The target was the TfoX C-terminal domain-containing protein of Enterococcus rivorum, possibly just one domain of it. The site was a largely helical surface with an adjoining loop, where exposed hydrophobic side chains lay among lysines and glutamates. The binder was an antibody Fv, numbered here sequentially along each chain.

Target sequence: MKIEDVDGIGKVSSGKLKKVGIHTAEKLDEVGSKAAFLLVFENVDKSACLSFLYSLEAGCRRMRTVQLPLETKKDLQKFYKSLK

Starting design: VH: EVQLQESGPSLVKPSQTLSLTCSVTGDSITRRLWSWIRKFPGNKLEYMGYIYSERSIDYHPSLKSRISITRDTSKNQYYLQLNSVTTEDTATYYCASYSLYVWGAGTTVTVSS VL: DIVLTQSPATLSVTPGDSVSLSCRASQSVSENLHWYQQKSHESPRLLIKYASQSLSGIPSRFSGSGSGTDFTLSINSVETEDFGMYFCQQSYELLSTFGGGTKLEIK

Structure prediction before any mutation:
Amino acid sequence: MKIEDVDGIGKVSSGKLKKVGIHTAEKLDEVGSKAAFLLVFENVDKSACLSFLYSLEAGCRRMRTVQLPLETKKDLQKFYKSLK
Amino acid sequence: EVQLQESGPSLVKPSQTLSLTCSVTGDSITRRLWSWIRKFPGNKLEYMGYIYSERSIDYHPSLKSRISITRDTSKNQYYLQLNSVTTEDTATYYCASYSLYVWGAGTTVTVSS
Amino acid sequence: DIVLTQSPATLSVTPGDSVSLSCRASQSVSENLHWYQQKSHESPRLLIKYASQSLSGIPSRFSGSGSGTDFTLSINSVETEDFGMYFCQQSYELLSTFGGGTKLEIK
């Protein structure tokens, strides 16, 4: 599945992922949301936000961001804050 | 300014395990993806693998059965372990940030009897 | 595996010459191609990122062009400090690969 075809990953986000070598949903699954976020943050967009991180995790799970478990969102937020 | 320094043995016997350390200063290792690259005699570069976390590691397919990349966040270091080395593993080994903007100085490892 | 083929393998020039180094990919890598210089006993130095993006601290005589499968590093008026090895690297795949290199040497 092409990365641009994943629900919740828009055109801008898919472009950033492609710039860091993530072209498919399957590759995003292998890399994981946190590592994919770091790749974009370090190499493409220093302003990458928490909502982008949520969309990556939701993409890995093939769900919408509003469907992410609360425990998952808390873990991702803790990771995001550790970068600031 | 981020700085990387490789350390480890310069000579390893065939069939033994090569172990290298990369010491990182100027940034936390949790803020980047880190990699190991090696340069063979004849100037061929090979990207060996990278680490983000203990659960997000990826390796060159030809090395997958004998390579391990690990990290210790309390020491701000990450490591290369290459098992069952042969003379074909003789190379200069570099640690680098994944983006390859920052490289260590490199350490030459010879695999010989 | 995406194979990067660099040509020529060796380029012998006189300081002041302008040169072009080629990197050809076995499949499209879009603009995800980067150029490095490595002098003897030094680590590689990034010269050009994403095919054509310049970097702070890199002399303006270095420039890059190309997209897809065919890429060029140009050095306008080679200086004596420019002799050494030049590598291309693709990051289209997360586990990237390098070209075999071009040696730039004095005639």
């Amino acid at each position: 599945m092409k990365i641009e075809d994943v629900d919740g990953i828009g055109k801008v986000s898919s472009g950033k992922l492609k710039k860091v070598g993530i072209h498919t949903a399957e590759k995003l699954d292998e890399v994981g949301s946190k590592a994919a976020f770091l790749l974009v943050f370090e190499n493409v967009d220093k302003s990458a936000c928490l909502s982008f991180l949520y969309s990556l995790e939701a993409g890995c799970r093939r769900m919408r961001t509003v469907q992410l478990p609360l425990e998952t969102k808390k873990d991702l937020q803790k990771f995001y804050k550790s970068l600031k | 300014e981020v700085q990387l320094q490789e350390s480890g043995p310069s000579l390893v016997k065939p069939s033994q395990t090569l172990s290298l350390t990369c010491s990182v200063t100027g940034d936390s290792i949790t803020r980047r993806l880190w990699s190991w690259i090696r340069k063979f005699p004849g100037n061929k570069l090979e990207y060996m693998g990278y680490i983000y976390s203990e659960r997000s590691i990826d390796y060159h397919p030809s090395l997958k059965s004998r390579i391990s990349i690990t990290r210790d966040t309390s020491k701000n270091q990450y490591y290369l372990q290459l098992n069952s080395v042969t003379t074909e593993d003789t190379a200069t080994y570099y640690c680098a940030s994944y983006s390859l903007y920052v490289w260590g100085a490199g350490t030459t490892v010879t695999v010989s009897s | 595996d995406i194979v990067l083929t660099q040509s020529p393998a060796t380029l012998s020039v006189t300081p002041g010459d302008s040169v072009s180094l080629s990197c050809r990919a076995s499949q499209s890598v879009s603009e995800n191609l980067h150029w490095y210089q490595q002098k003897s006993h030094e680590s590689p130095r990034l010269l050009i990122k994403y095919a054509s993006q310049s970097l702070s601290g890199i002399p303006s005589r270095f420039s890059g062009s190309g997209s897809g499968t065919d890429f060029t590093l140009s050095i306008n008026s080679v200086e004596t400090e420019d002799f050494g090895m030049y590598f291309c690297q693709q990051s289209y795949e997360l586990l990237s690969t390098f070209g075999g290199g071009t040696k730039l040497e004095i005639k």

Every structure, and every judgement of whether a mutation helped binding, came from computation rather than measurement. Each trial was built on and compared with the best design so far, called the parent.

## Trial 1: light 50 and 94

Light Tyr50→Ile/Leu94→Tyr changed a CDR-L2 tyrosine that hydrogen-bonded to the backbone of target Lys19 and a CDR-L3 leucine that lay against target Leu39. Swapped into the parent, the pair was predicted to impair binding. The Fv could not be placed reliably, so neither the lost hydroxyl nor the added bulk could be singled out. The parent stayed.

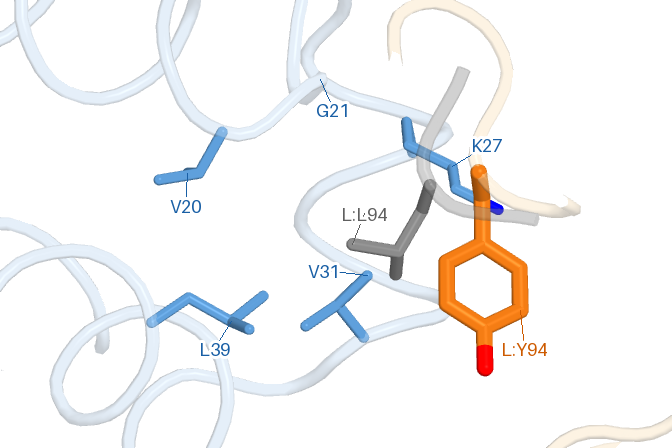
Light Leu94→Tyr near target Gly21, Lys27 and Leu39, with the old side chain gray, the new one orange and target residues blue. Throughout, dashed lines are the polar contacts of just the one model drawn; the text follows the consensus of the predictions, so the two can differ.

## Trial 2: heavy 32

Heavy Arg32→Tyr, in CDR-H1, replaced an arginine that rested against target Glu42 and formed a salt bridge with it. What this did to predicted binding was leave it about as it was. The tyrosine found no lasting partner, while light Tyr50 gained target Asn43 and heavy Tyr52 lost target Phe79. The salt bridge seemed dispensable here, but the mutation was not kept.

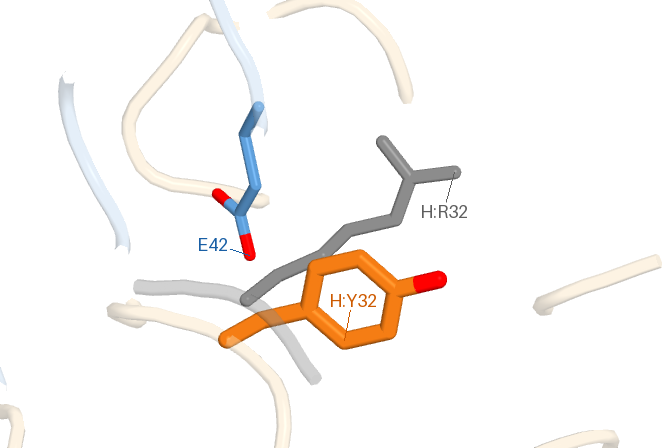
Heavy Arg32→Tyr beside target Glu42.

## Trial 3: heavy 101

Heavy Tyr101→Ser shortened a CDR-H3 residue that only grazed target Asn43. On introducing it, we saw much tighter predicted binding. The serine made no steady contact, but heavy Arg31 now packed against target Leu83 and heavy Leu33 against target Ala35, while heavy Tyr52 lost target Phe79. Removing the ring may have let the heavy loops seat better. This became the parent.

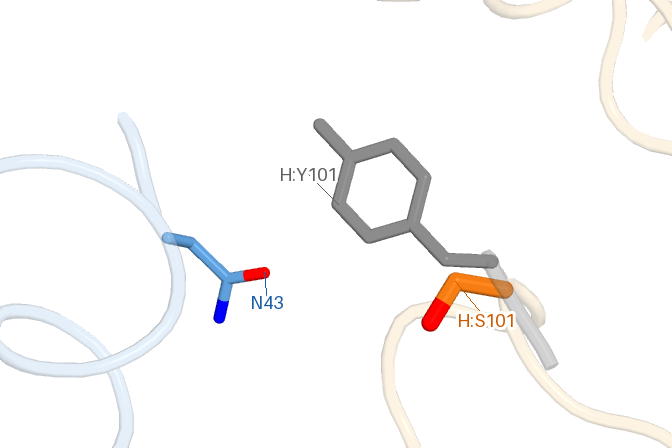
Heavy Tyr101→Ser beside target Asn43.

## Trial 4: heavy 33

Heavy Leu33→Met altered the CDR-H1 residue nestled among target Ala35, Leu38 and Leu39. The predicted effect was much weaker binding. Methionine held on to only Leu39 of the three, suggesting that this hydrophobic patch favored leucine's compact, branched shape over a flexible chain. The mutation was dropped.

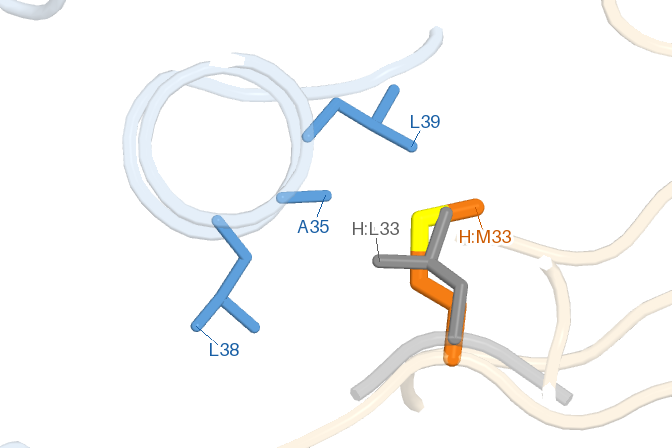
Heavy Leu33→Met with target Ala35, Leu38 and Leu39.

## Trial 5: heavy 31 and light 91

Heavy Arg31→Leu came with light Ser91→Ile. The arginine hydrogen-bonded to the backbone of target Ser82 and Leu83 and packed against the latter, while the serine brushed target Val20 and Gly21. In the parent, these changes were computed to impair binding. Leucine kept the packing without the hydrogen bonds, and isoleucine remained peripheral. Light Asn32 gained contacts with target Lys18 and Lys19, but perhaps too little to offset losing a donor at the helix end. Neither mutation was kept.

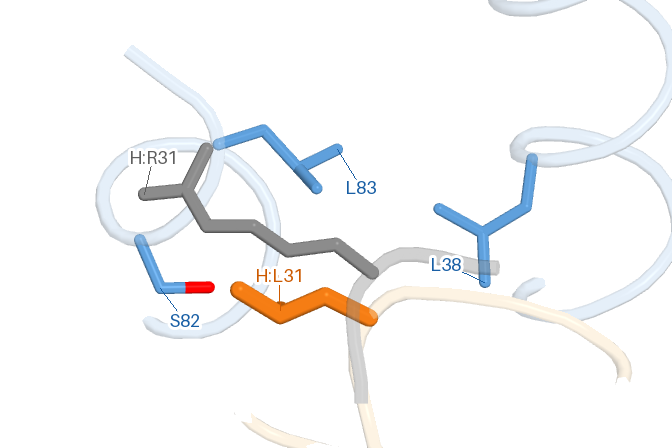
Heavy Arg31→Leu with target Leu38, Ser82 and Leu83.

## Trial 6: heavy 101 and light 92

Heavy Ser101→Tyr restored the ring at a position with no steady contact. Light Tyr92→Phe altered a CDR-L3 residue that packed against target His23 and hydrogen-bonded to it through its own backbone. What the pair did to modelled binding was weaken it greatly. Phenylalanine preserved both contacts, and Tyr101 gained none. Given trial 3, the returning tyrosine was the likelier cause, and the parent stood.

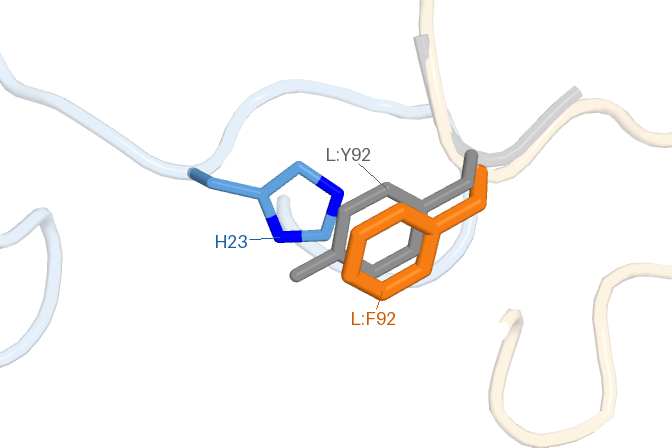
Light Tyr92→Phe beside target His23.

## Trial 7: heavy 31, light 30 and 32

Heavy Arg31→Lys accompanied light Ser30→Asp/Asn32→Val in CDR-L1. The arginine held target Ser82 and Leu83, the serine had no stable partner, and the asparagine hydrogen-bonded to the backbone of target Lys19. With all three introduced, predicted binding was tighter.

Heavy Lys31 kept the Ser82 hydrogen bond and Leu83 packing, and light Val32 lay against Lys19. Light Asp30 made no steady contact, but light Glu31 gained a salt bridge to Lys19 and light Leu94 reached target Gly21. A lysine offers both a hydrocarbon stem and a charged tip, and engaging both may have helped, though no single mutation could take the credit. All three were carried forward.

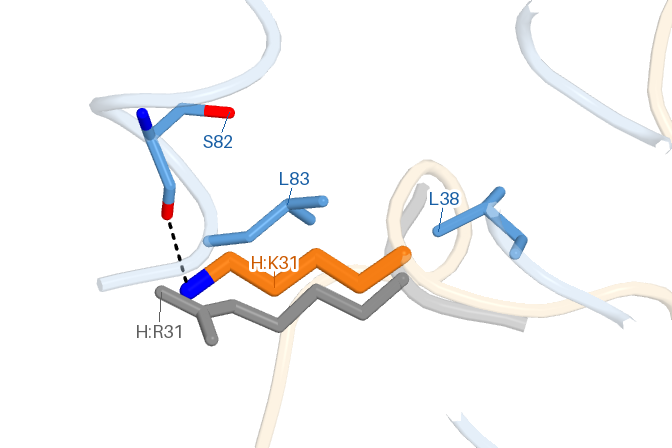
Heavy Arg31→Lys with target Leu38, Ser82 and Leu83.

## Trial 8: light 50

Light Tyr50→Ile was tried alone, at a residue now both packing against target Lys19 and hydrogen-bonding to its backbone. The computed effect was weaker binding. Isoleucine scarcely reached Lys19, and the light Glu31 salt bridge disappeared, although heavy Arg32 gained packing on target Glu42. Tyrosine's reach and hydroxyl probably helped organize this corner, and it was retained.

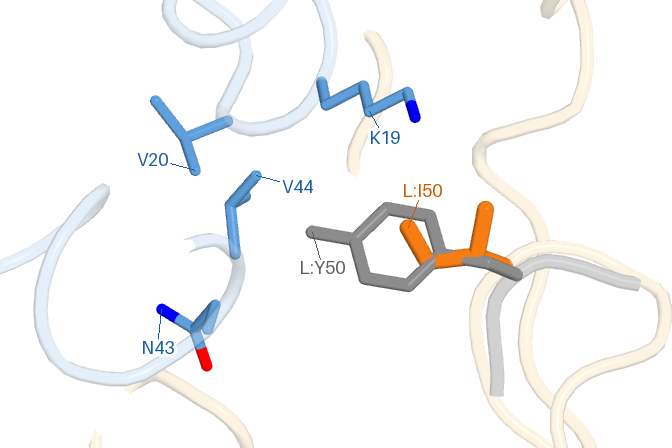
Light Tyr50→Ile with target Lys19, Val20, Asn43 and Val44.

## Trial 9: heavy 31

Heavy Lys31→Tyr replaced the lysine holding target Ser82 and Leu83. Swapped into the parent, it was predicted to impair binding. The ring settled against target Lys34 and Phe79 instead. Heavy Arg32 gained target Leu38, but heavy Leu33 lost target Ala35 and Leu38, and heavy Tyr52 lost Lys34. The new packing apparently came at its neighbors' expense, so lysine stayed.

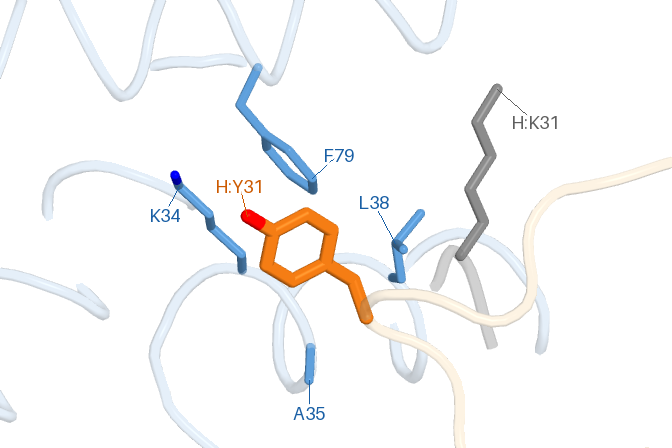
Heavy Lys31→Tyr with target Lys34, Ala35, Leu38 and Phe79, the old binder laid onto the new pose.

## Trial 10: heavy 52, light 30 and 92

Heavy Tyr52→Phe came with light Asp30→Ser/Tyr92→Leu. The CDR-H2 tyrosine covered target Lys34, Ala35 and Leu38, the aspartate had no steady partner, and light Tyr92 held target His23. What the set did to predicted binding was weaken it sharply. No trustworthy pose emerged, leaving no contacts to explain the loss, and the parent was unchanged.

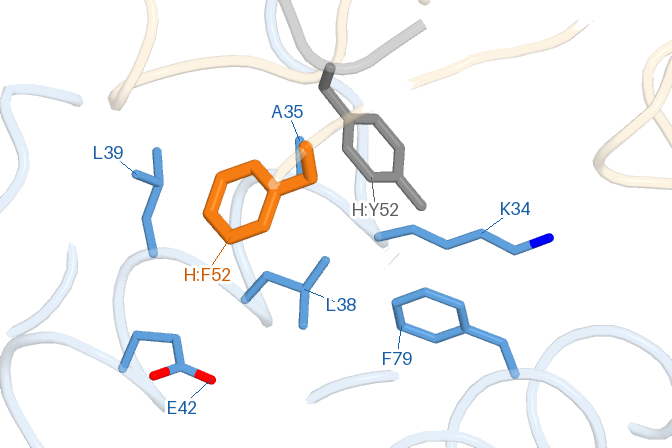
Heavy Tyr52→Phe with target Lys34, Ala35, Leu38 and Phe79.

## Trial 11: heavy 33 and 99, light 50

Heavy Leu33→Tyr/Ser99→His was combined with light Tyr50→Ser. Leu33 sat on the target's Ala35, Leu38 and Leu39, Ser99 in CDR-H3 hydrogen-bonded to target Glu42, and Tyr50 held target Lys19. On introducing these, we saw far looser modelled binding. The placement was again uncertain. Crowding in the heavy chain and lost reach in the light chain were both plausible causes, and all three were discarded.

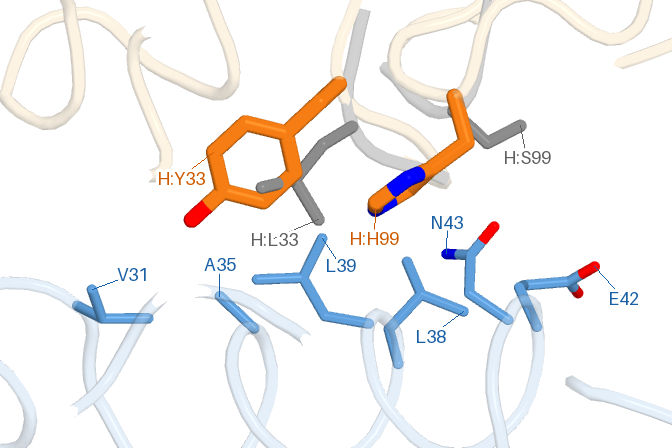
Heavy Leu33→Tyr/Ser99→His with target Ala35, Leu38, Leu39 and Glu42.

## Trial 12: heavy 56 and 100

Heavy Ser56→Thr/Leu100→Gly changed a CDR-H2 serine hydrogen-bonded to the backbone of target Val31 and a CDR-H3 leucine without steady contact. The predicted effect was stronger binding. Threonine kept the hydrogen bond and added packing against Val31, as its extra methyl would allow. Glycine made no lasting contact, but heavy Arg32 gained packing on target Glu42 and light Tyr50 on target Asn43. Trimming CDR-H3 may again have eased the fit, though the two effects were not separated. This became the parent.

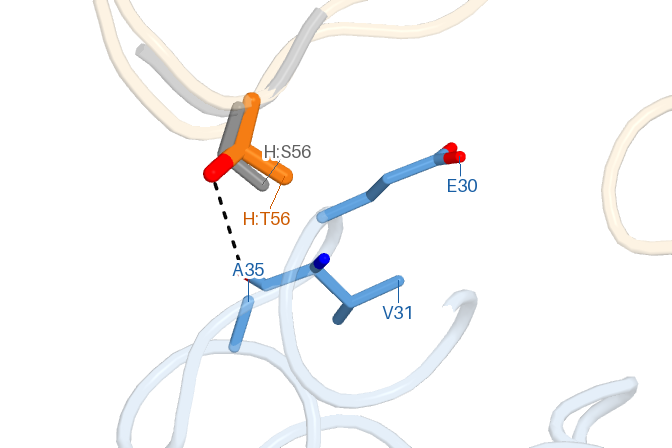
Heavy Ser56→Thr with target Glu30, Val31 and Ala35.

## Trial 13: heavy 99, light 92 and 94

Heavy Ser99→Lys accompanied light Tyr92→Trp/Leu94→Ile. The old residues touched, respectively, target Glu42, target His23, and the target's Gly21, Lys27 and Leu39. Swapped into the parent, the set was computed to impair binding severely. Tryptophan kept His23 and added target Lys18, but isoleucine lost Leu39, and Lys99 lay against target Asn43 instead of pairing with Glu42. Heavy Lys31 and Arg32 lost packing, and heavy Asp58 came close to the like-charged target Glu30. These scattered changes suggested a disturbed fit, and none of the mutations was kept.

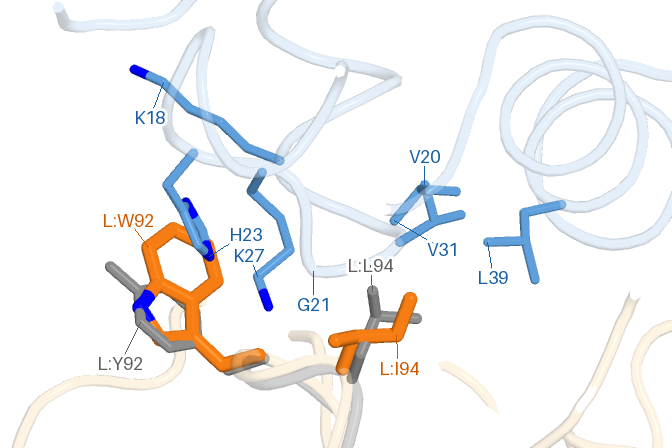
Light Tyr92→Trp/Leu94→Ile with target Lys18, Gly21, His23, Lys27 and Leu39.

## Trial 14: heavy 30 and 99, light 92

Heavy Thr30→Ile/Ser99→Glu came with light Tyr92→Val. Thr30 skimmed target Leu38 and Phe79, Ser99 engaged target Glu42, and Tyr92 held target His23. What this did to predicted binding was weaken it greatly. Ile30 stayed marginal, and valine kept only the backbone hydrogen bond to His23. Glu99 put a negative charge beside Glu42, which lost its contacts with heavy Arg32, and light Val32 slipped off target Lys19. Repulsion and lost ring packing probably both contributed. The parent stood.

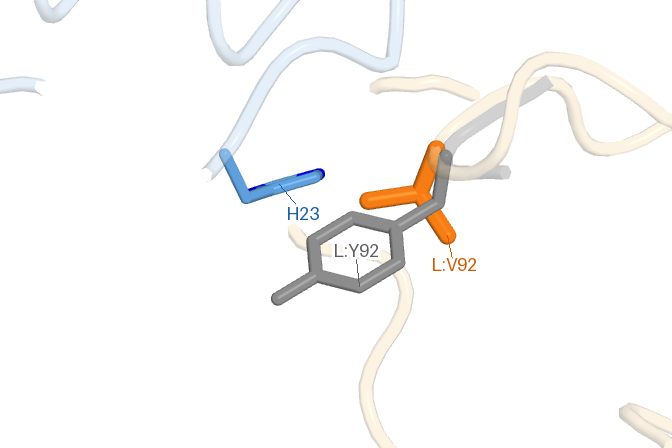
Light Tyr92→Val beside target His23.

## Trial 15: light 31

Light Glu31→Trp replaced the salt-bridge partner of target Lys19. On introducing it, we saw looser predicted binding. Tryptophan hardly met the lysine, and light Tyr50 lost target Asn43. Charge seemed more useful than bulk here, so glutamate stayed.

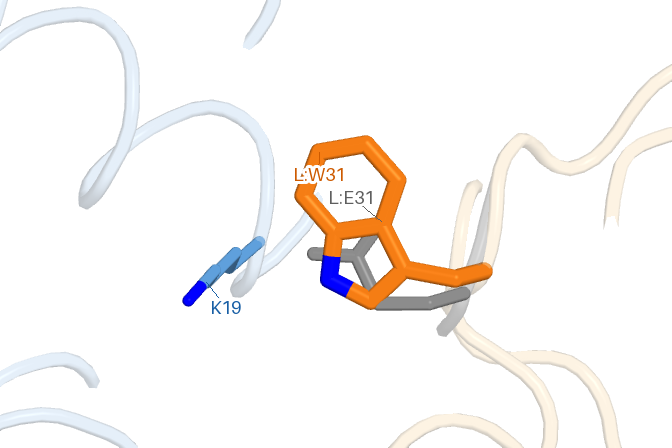
Light Glu31→Trp beside target Lys19.

## Trial 16: heavy 52, light 92 and 96

Heavy Tyr52→Phe was joined by light Tyr92→Leu/Ser96→Pro. Tyr52 covered target Lys34, Ala35 and Leu38, Tyr92 held target His23, and Ser96 had no steady partner. The modelled effect was much weaker binding. As in trial 10, no dependable pose was found. That cast suspicion on the two shared tyrosine mutations without distinguishing them, and the set was dropped.

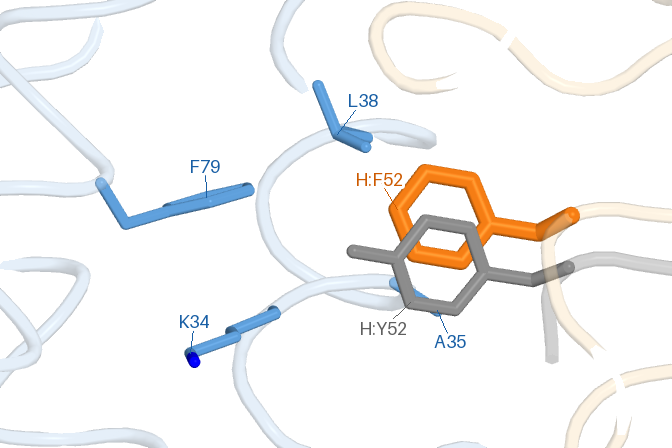
Heavy Tyr52→Phe with target Lys34, Ala35, Leu38 and Phe79.

## Trial 17: heavy 31 and 33, light 31

Heavy Lys31→Arg/Leu33→Phe came with light Glu31→Asp. Lys31 held target Ser82 and Leu83, Leu33 lay on target Ala35 and Leu39, and Glu31 paired with target Lys19. In the parent, these changes were predicted to impair binding. The new residues preserved those contacts except the Leu83 packing, but heavy Thr56 lost target Val31 and light Leu94 lost target Gly21. The larger heavy-chain residues may have nudged the Fv out of position. None was kept.

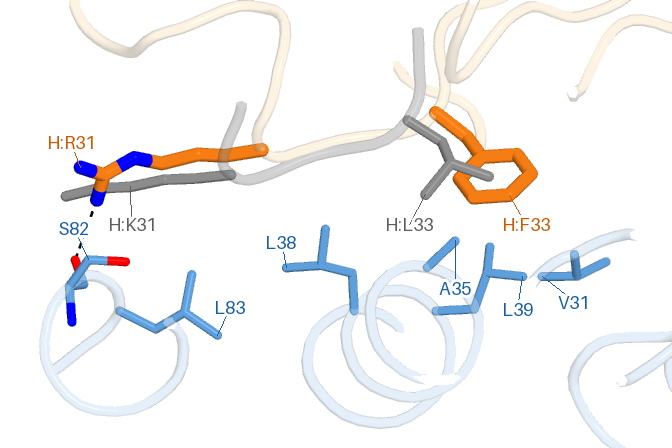
Heavy Lys31→Arg/Leu33→Phe with target Val31, Ala35, Leu39, Ser82 and Leu83.

## Trial 18: heavy 31 and 33, light 32

The same heavy Lys31→Arg/Leu33→Phe pair, at residues holding the target's Ser82, Leu83, Ala35 and Leu39, was combined with light Val32→Ser, where valine rested on target Lys19. What this did to modelled binding was weaken it. The heavy pair kept its contacts, but serine only skimmed target Lys18 and Lys19, and heavy Ser99 lost its hydrogen bond to target Glu42. Heavy Thr56 again let go of target Val31, which pointed to the shared pair. The parent stayed.

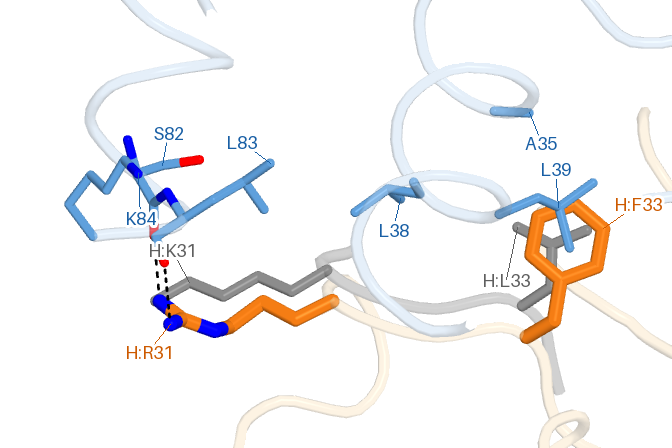
Heavy Lys31→Arg/Leu33→Phe with target Ala35, Leu38, Leu39, Ser82 and Leu83.

## The design and its target

The best design came from trial 12, carrying heavy Arg31→Lys/Ser56→Thr/Leu100→Gly/Tyr101→Ser and light Ser30→Asp/Asn32→Val. It was predicted to bind far better than the start, with a confidently modelled interface.

Final design: VH: EVQLQESGPSLVKPSQTLSLTCSVTGDSITKRLWSWIRKFPGNKLEYMGYIYSERTIDYHPSLKSRISITRDTSKNQYYLQLNSVTTEDTATYYCASYSGSVWGAGTTVTVSS VL: DIVLTQSPATLSVTPGDSVSLSCRASQSVDEVLHWYQQKSHESPRLLIKYASQSLSGIPSRFSGSGSGTDFTLSINSVETEDFGMYFCQQSYELLSTFGGGTKLEIK

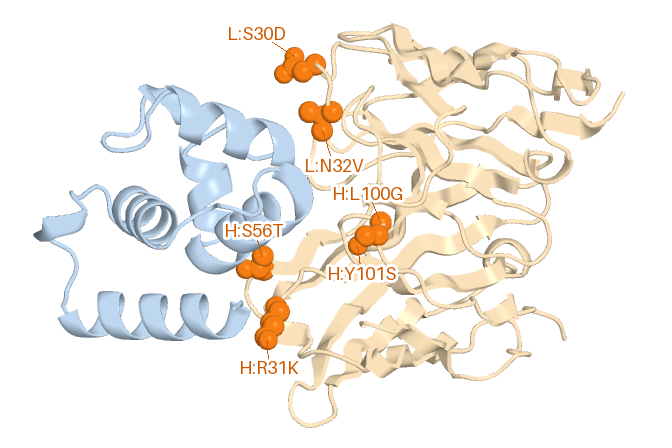
The whole final complex, with the target pale blue, the binder pale orange and side chains that differ from the start as orange spheres.

The predictions favored covering the target's Ala35, Leu38 and Leu39 patch with leucines at heavy 33 and light 94 and tyrosines at heavy 52 and 98, although heavy 98 was never varied. Around that patch, they favored lysine at heavy 31 for the target's helix end at Ser82, threonine at heavy 56 for target Val31, and a small hydroxyl at heavy 99 for target Glu42. Heavy Arg32 also paired with Glu42, but appeared replaceable when tested early. Target Lys19 was best served by an acid at light 31, valine at light 32 and tyrosine at light 50, and target His23 by tyrosine at light 92.

Small residues at heavy 100 and 101 were favored despite making no steady contact, with the clearest evidence at 101. The predictions argued against a tyrosine there, methionine or aromatics at heavy 33, leucine or tyrosine at heavy 31, a negative charge facing target Glu42, and giving up the polar contacts to target Lys19. Several of these preferences rested on combined mutations and were correspondingly less certain.